# A nanobody interface on a MarR family regulator

The target is a MarR family transcriptional regulator from Pseudonocardiaceae, possibly a single domain of it.

Target sequence: MRLPHRSPLEALYEIVTTTTRGAEPALDALGLTMPTVYVLWAIDPDEPPPTMKAISERIDSTKSNLTFTTERLVELGYLTRTEDPSNRRFRVLALTPEGREAREAALAALDAACPLRKLGRKQLDQLFALLDHTLDD

Starting nanobody (VHH): EVQLVESGGGLVQPGGSLRLSCVGSGRTLSGSFHGWYRQAPGQEPEFLARIGISDGTYYADSVKGRFTISRDLAKSTVYLQMDYLKPEDTAVYYCNAFNPKTQENAWGQGTQVTVSS

The two are predicted to dock like this:
């Protein structure tokens, strides 16, 4: 249902909920939920494995919530959690080959379900600049 | 389009075993995640097992240690070995194939498993 007069806030909520709902079949097939997807999303596969602390800060998650979602991802075979070679107090989160595929697929499913894909490249660039401005300090 | 057909269901006594097969047609199943699910009348579907692209396996707690997922890509077949079956395992069993590159998500029509004395 669409309102006759919509604010940017309402539009953002509708975009997020539409995207999440549309990706659900793919996420279910991968054993993922949005909390686990956020962890996978926060890991850059082209960089050294981040610490648990780094991921906690990136997704603004409590230590206990991140521990739970990370254990879920380890059980799914998408992550390994090992000691940081340079500091045994810290654990690093590394994507497995299965995890790399699952991460890519989850993000592609979200992208495919997102109504913003109706916009052209220039419109998306303009939108990002506006949104990025609102998220900056 | 991949089509999946389950077989191997039937009537079995408590404590017995069954091996389900899920045959894919039209395309090789390589490059896909494969899963088994079940649904009893009046209940929500339940995830049972998944095998990933690199043969990593994952199981629901309700079947861990009793069920084993495997596959033979040359035969385009995914298997579910079910041991120590209980009456609560009675359901229609479905296989699933999800291709992460194409986003194709295919389901079989199901095979009935009934565990009863």
């Amino acid at each position: 249902m669409r309102l006759p007069h919509r604010s940017p806030l309402e539009a953002l909520y509708e975009i997020v909920t539409t995207t999440t709902r549309g990706a659900e079949p793919a996420l279910d097939a991968l054993g993922l939920t949005m909390p686990t997807v956020y962890v996978l999303w926060a890991i850059d596969p082209d960089e050294p494995p981040p610490t648990m602390k780094a991921i906690s800060e990136r997704i603004d998650s409590t230590k206990s919530n991140l521990t739970f979602t990370t254990e879920r991802l380890v059980e799914l075979g998408y992550l390994t959690r090992t000691e940081d070679p340079s500091n045994r107090r810290f654990r690093v989160l590394a994507l497995t080959p299965e995890g790399r595929e699952a991460r890519e697929a989850a993000l592609a499913a979200l992208d495919a379900a997102c109504p913003l894909r109706k916009l052209g490249r220039k419109q998306l660039d303009q939108l990002f600049a506006l949104l990025d401005h609102t998220l900056d300090d | 389009e991949v089509q999946l057909v389950e077989s191997g269901g039937g009537l079995v006594q408590p404590g017995g075993s069954l091996r389900l097969s899920c045959v894919g047609s039209g395309r090789t199943l390589s490059g896909s995640f494969h899963g088994w699910y079940r649904q009893a009348p009046g209940q929500e579907p339940e995830f049972l097992a998944r095998i990933g692209i690199s043969d990593g396996t994952y199981y629901a707690d309700s079947v861990k240690g009793r069920f084993t997922i495997s596959r033979d890509l040359a035969k385009s077949t995914v298997y579910l070995q079910m041991d120590y079956l209980k009456p609560e395992d009675t359901a229609v069993y479905y296989c699933n194939a999800f291709n992460p590159k194409t986003q194709e998500n295919a389901w079989g029509q199901g095979t009935q498993v009934t565990v009863s004395s």

The target's site is mostly helical: a largely nonpolar patch from P25 to G31, a stretch from R72 to Y78, and a helix face from P97 to A109 that includes acidic E98 and E101.

Numbering is sequential along each chain, following no antibody scheme. All structures and outcomes are computed predictions, not measurements. Each step changes the baseline, the best binder so far; residues are the binder's unless identified as the target's.

## CDR2 and the surfaces it faces

R50 hydrogen-bonds to the backbone of target D28 and A29 and rests on L30; Y58 bonds to target R72 and lies against E75 and L76. Where does R50→P + Y58→R land relative to the baseline?

Far below it, with no reliable pose predicted. Proline cannot reproduce arginine's bonds, and R58 may repel target R72, but either change could be responsible.

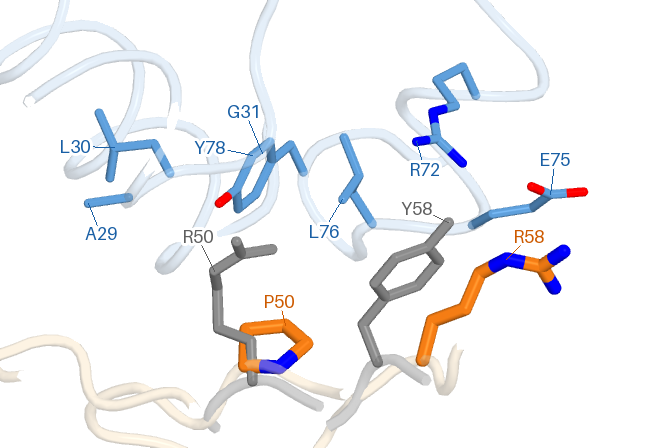
R50→P + Y58→R overlaid on the earlier pose near target L30 and R72, with old side chains gray, new ones orange and target residues blue. Each close-up shows one of several predicted models, with close polar atoms joined by dashes; some don't hold up in repeat predictions, and the text doesn't count them.

What would you expect R50→S alone to do, given arginine's contacts with target D28, A29 and L30?

Predicted binding weakens sharply, and no dependable pose emerges. Serine is probably too short to reach the target backbone.

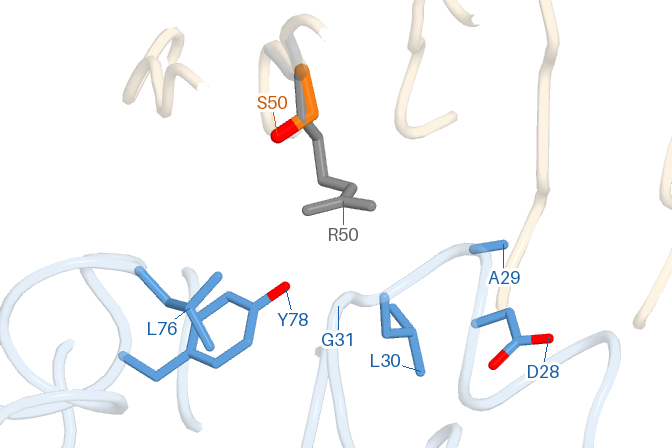
R50→S overlaid on the earlier pose near target D28, A29 and L30.

S54 and D55 both make backbone hydrogen bonds to target E98, which serine's side chain also engages. True or false: S54→H + D55→N weakens predicted binding.

False; it improves, and this becomes the baseline. Both backbone bonds persist, while H54 loses the side-chain bond but lies against target P97 and E98. Broader packing or less negative charge beside the glutamate may help.

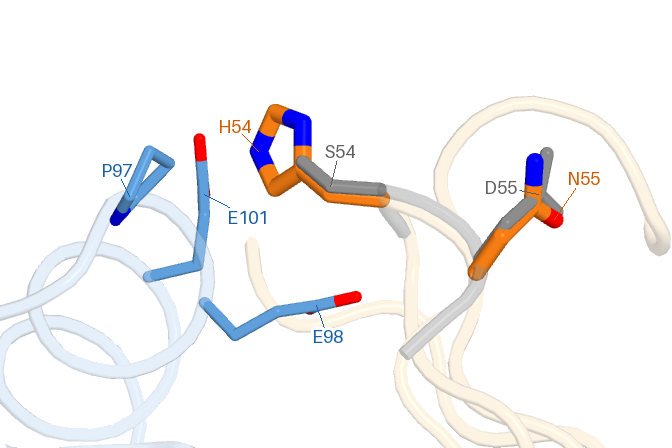
S54→H + D55→N beside target P97, E98 and E101.

G52 grazes target E98, and N55 bonds to it through the backbone. Where does G52→N + N55→H rank?

Far below the baseline, with its modelled placement uncertain. Asparagine may crowd the space that glycine leaves, though histidine could contribute.

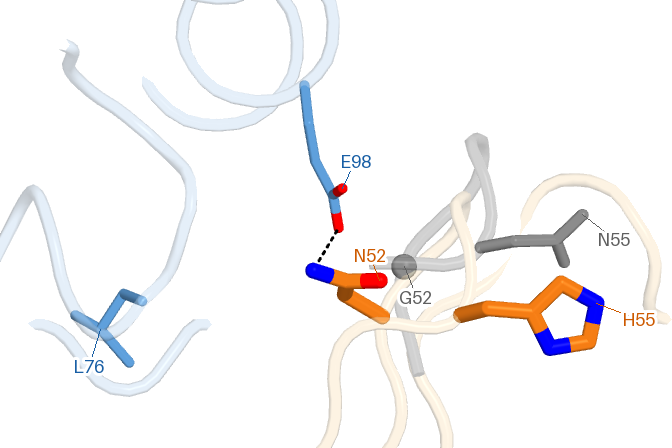
G52→N + N55→H near target L76 and E98.

I53 and H54 make backbone bonds to target E98 and touch target E101 and P97, respectively. What might I53→R + H54→S do to binding?

It is predicted to weaken greatly, leaving no trustworthy pose. Serine was tolerated at 54 in the starting design, so suspicion falls on arginine, despite the acidic surface nearby.

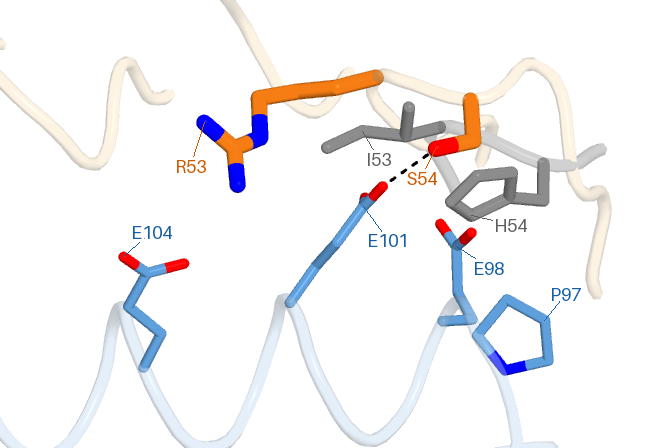
I53→R + H54→S near target P97, E98 and E101.

## CDR3 and position 50

P100 lightly touches target E101 and A105, while K101 just reaches target E101. True or false: P100→F + K101→H lowers predicted affinity.

True, and by a lot; the pose is unresolved. Phenylalanine may be too bulky here, and losing lysine removes a positive charge near the acidic helix.

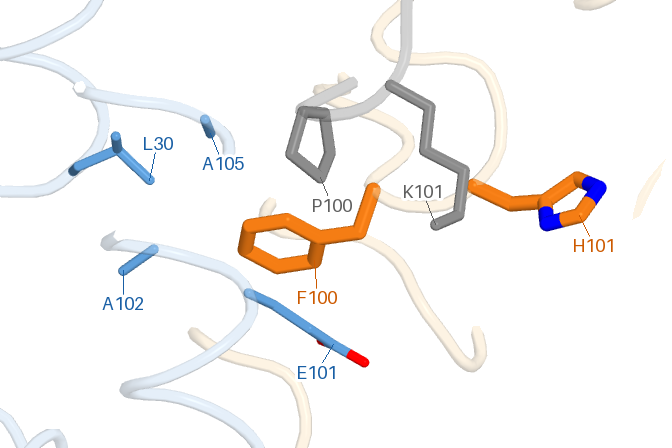
P100→F + K101→H near target E101, A102 and A105.

R50 holds target D28, A29 and L30, whereas P100 only skims target E101 and A105. Where does R50→W + P100→N land?

Far below the baseline, without a convincing predicted complex. Losing arginine could be enough, so this says little about asparagine.

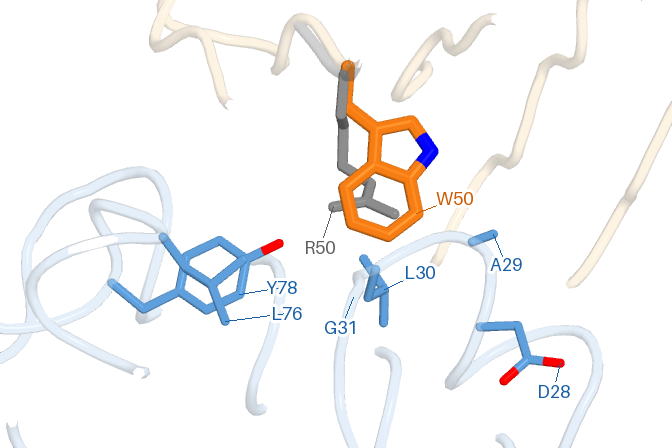
R50→W overlaid on the earlier pose near target D28, A29 and L30.

What would you expect from P100→A alone, given proline's faint contact with target E101 and A105?

Stronger predicted binding, and the change is kept. A100 merely brushes target A105. Elsewhere, H54 gains a hydrogen bond to target E101, N55 loses its bond to target E98, and F98 loses contact with target A105. These mixed shifts do not clearly explain the gain.

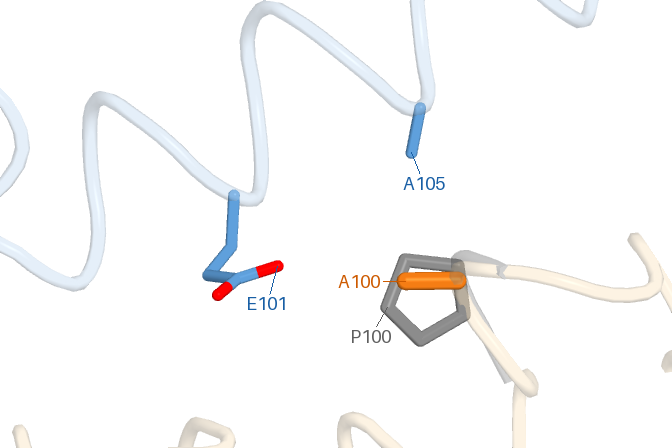
P100→A beside target E101 and A105.

## R50 and the aromatic contacts

R50 now bonds to the backbone of target A29 and rests on L30; Y58 still meets target R72, E75 and L76. True or false: R50→G + Y58→P is predicted to bind less well.

True, far less well, with no settled pose. Both side chains' contacts are presumably lost, and proline may distort the strand.

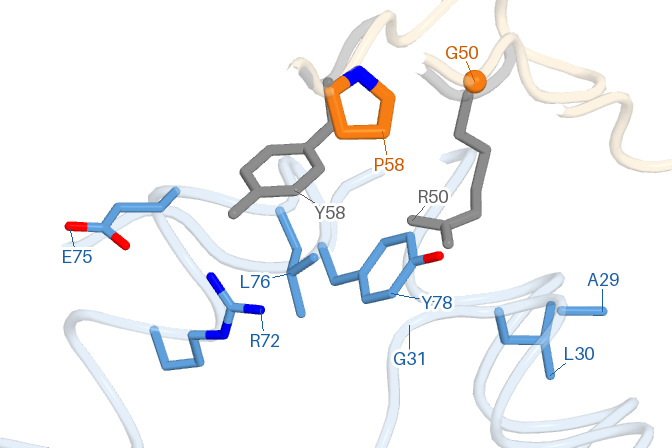
R50→G + Y58→P overlaid on the earlier pose near target A29, L30 and R72.

Where does R50→M + Y58→Q land, offering longer replacements at those same contacts?

Far below the baseline; the modelled pose is again unreliable. Methionine has length but lacks arginine's hydrogen-bond donors, which may matter, although glutamine's effect is not separated.

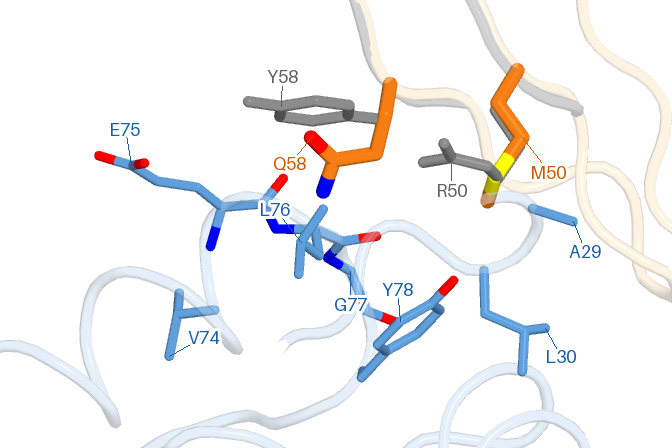
R50→M + Y58→Q overlaid on the earlier pose near target L30, E75 and L76.

F33 nestles among target L30, Y78, E101 and A102, while Y58 meets target R72, E75 and L76. What should F33→R + Y58→H do?

Predicted binding drops steeply, and no clear pose remains. Pushing a charge into F33's largely nonpolar surroundings is a plausible cause.

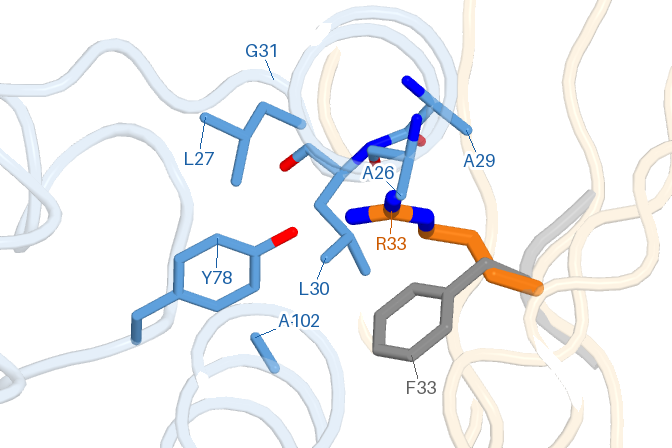
F33→R overlaid on the earlier pose near target L30, Y78 and A102.

F33 and R50 both touch target L30, with R50 also bonding to target A29. True or false: F33→L + R50→H weakens predicted binding.

True, severely, and the binder cannot be placed with confidence. Leucine may underfill the ring's space, and histidine may fall short of the target backbone.

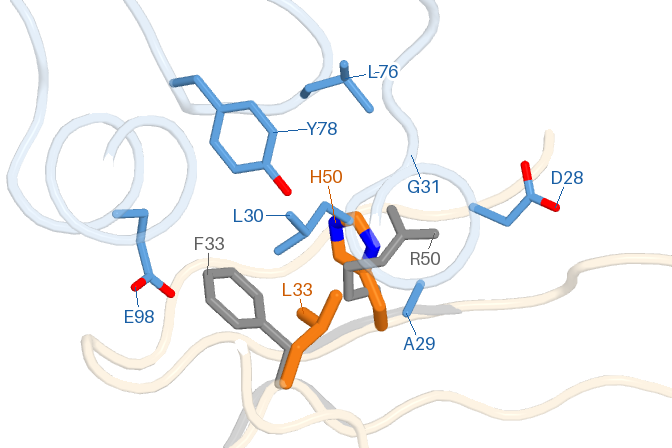
F33→L + R50→H overlaid on the earlier pose near target A29, L30 and Y78.

## Around target E98 and L30

G56 scarcely reaches target E98; Y58 bonds to target R72 and leans on E75 and L76. Where does G56→S + Y58→H land?

Above the baseline in the prediction, so it takes over. S56 lies against target E98, bonding through backbone and side chain. H58 keeps tyrosine's contacts and adds a bond to the backbone of target E75. F33 now touches target E98, and N55 regains its bond there. Either change may drive the gain, and the tolerance of H58 points to F33→R as the earlier problem.

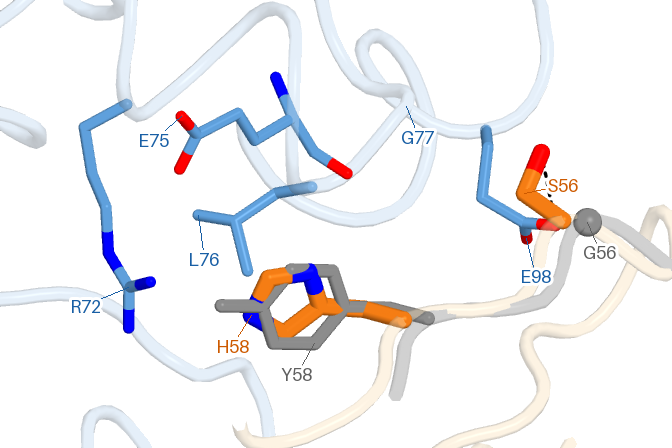
G56→S + Y58→H beside target R72, E75 and E98.

The binder's F98 covers target A26, A29 and L30. What would you expect F98→N to do?

Greatly weaken predicted binding, leaving the pose in doubt. A small polar amide is probably a poor cover for this hydrophobic patch.

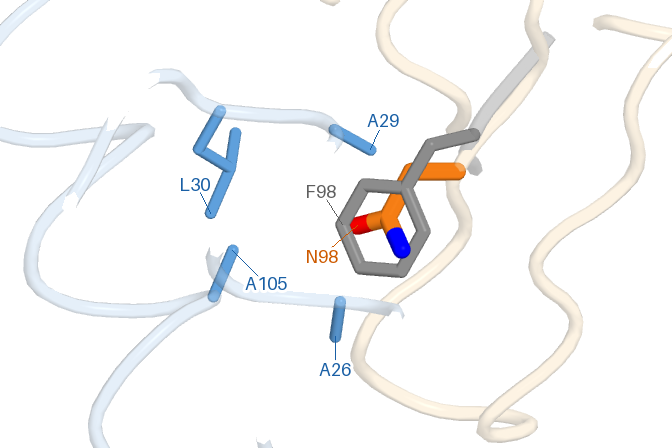
F98→N near target A26, A29 and L30.

G52 makes only glancing contact with target E98. True or false: G52→A reduces predicted affinity.

True, though a pose survives. The new methyl group meets target E98, while F33 loses its contact there. Even a small side chain seems to disturb the fit.

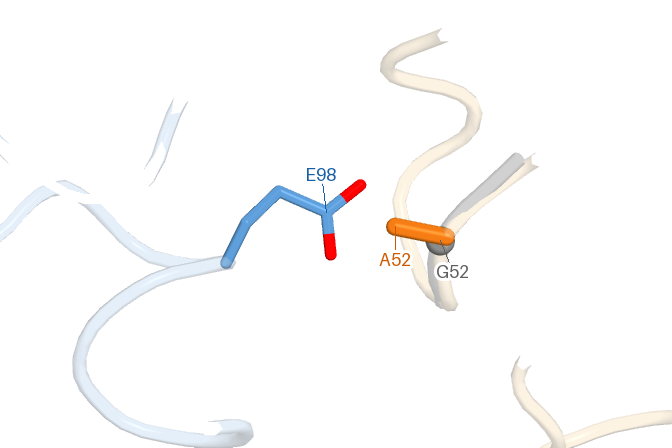
G52→A beside target E98.

S56 touches target E98 and bonds to it through backbone and hydroxyl. Where does S56→T rank?

On par in the prediction, so serine stays. Threonine keeps those contacts and reaches target G77, while H54 settles against target E101. The shared hydroxyl probably matters more than the extra packing.

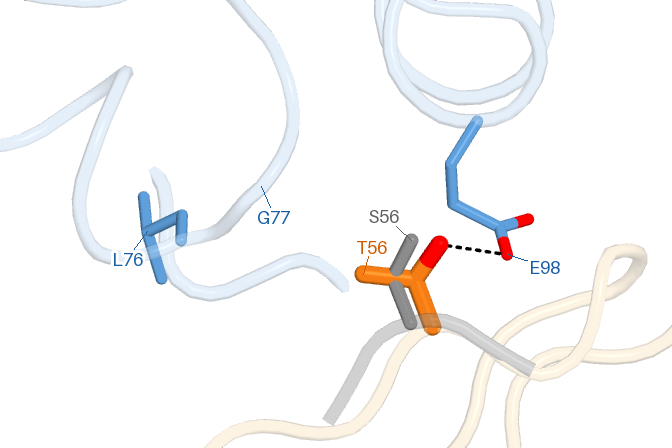
S56→T beside target G77 and E98.

With G52 skimming target E98 and S56 bonded to it, what might G52→R + S56→H do?

Predicted binding falls sharply, with no credible pose. Crowding at 52 or loss of the hydroxyl at 56 could outweigh any attraction between arginine and glutamate.

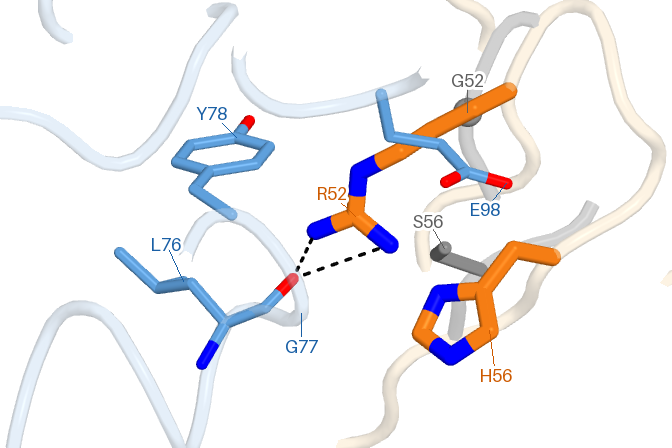
G52→R + S56→H near target G77, Y78 and E98.

In this baseline, R50 bonds to the backbone of target D28 and A29 and lies against A29 and L30. True or false: R50→Y is predicted to bind less well.

True, much less well, and its placement is uncertain. Tyrosine offers bulk and a hydroxyl, but apparently cannot match arginine's flexible reach to backbone carbonyls.

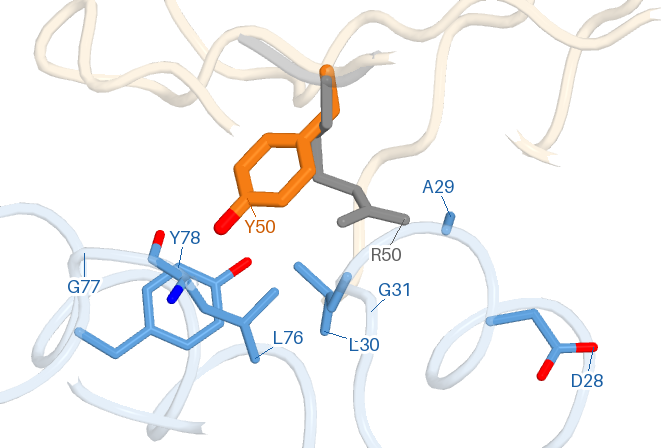
R50→Y overlaid on the earlier pose near target D28, A29 and L30.

## The whole interface

The best design carries S54→H + D55→N + G56→S + Y58→H + P100→A. It is predicted to bind far better than the start, with a confidently modelled interface.

Final sequence: EVQLVESGGGLVQPGGSLRLSCVGSGRTLSGSFHGWYRQAPGQEPEFLARIGIHNSTHYADSVKGRFTISRDLAKSTVYLQMDYLKPEDTAVYYCNAFNAKTQENAWGQGTQVTVSS

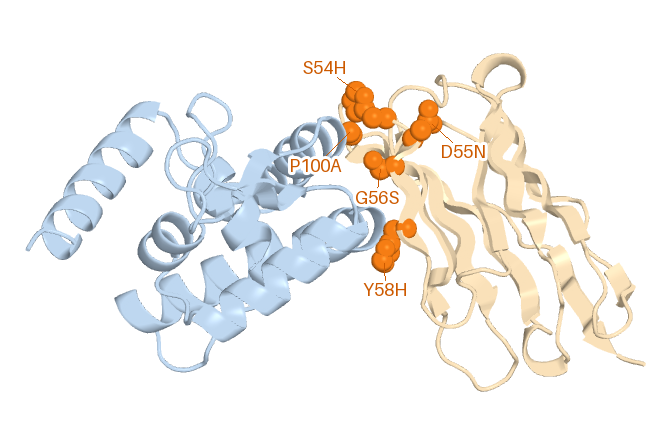
The final complex, with the target pale blue, the binder pale orange and side chains that differ from the start as orange spheres.

The predictions favor aromatic F33 and F98 around target L30, and arginine at 50 to bond with the neighboring target backbone. Around target E98, they favor glycine at 52, backbone bonds from I53, H54 and N55, and a small hydroxyl side chain at 56. Histidine at 58 suits target R72 and E75, although the gains at 54, 55, 56 and 58 all come from paired changes.

In CDR3, alanine is favored over proline at 100. K101 forms a modelled salt bridge with target E101, and Q103 and N105 bond to the backbone of target A105 and P25, respectively, though none is tested alone.

The predictions argue against replacing R50, adding a side chain at 52, or making F98 polar. Less certainly, they also disfavor losing the ring at 33, arginine at 53 and bulk at 100.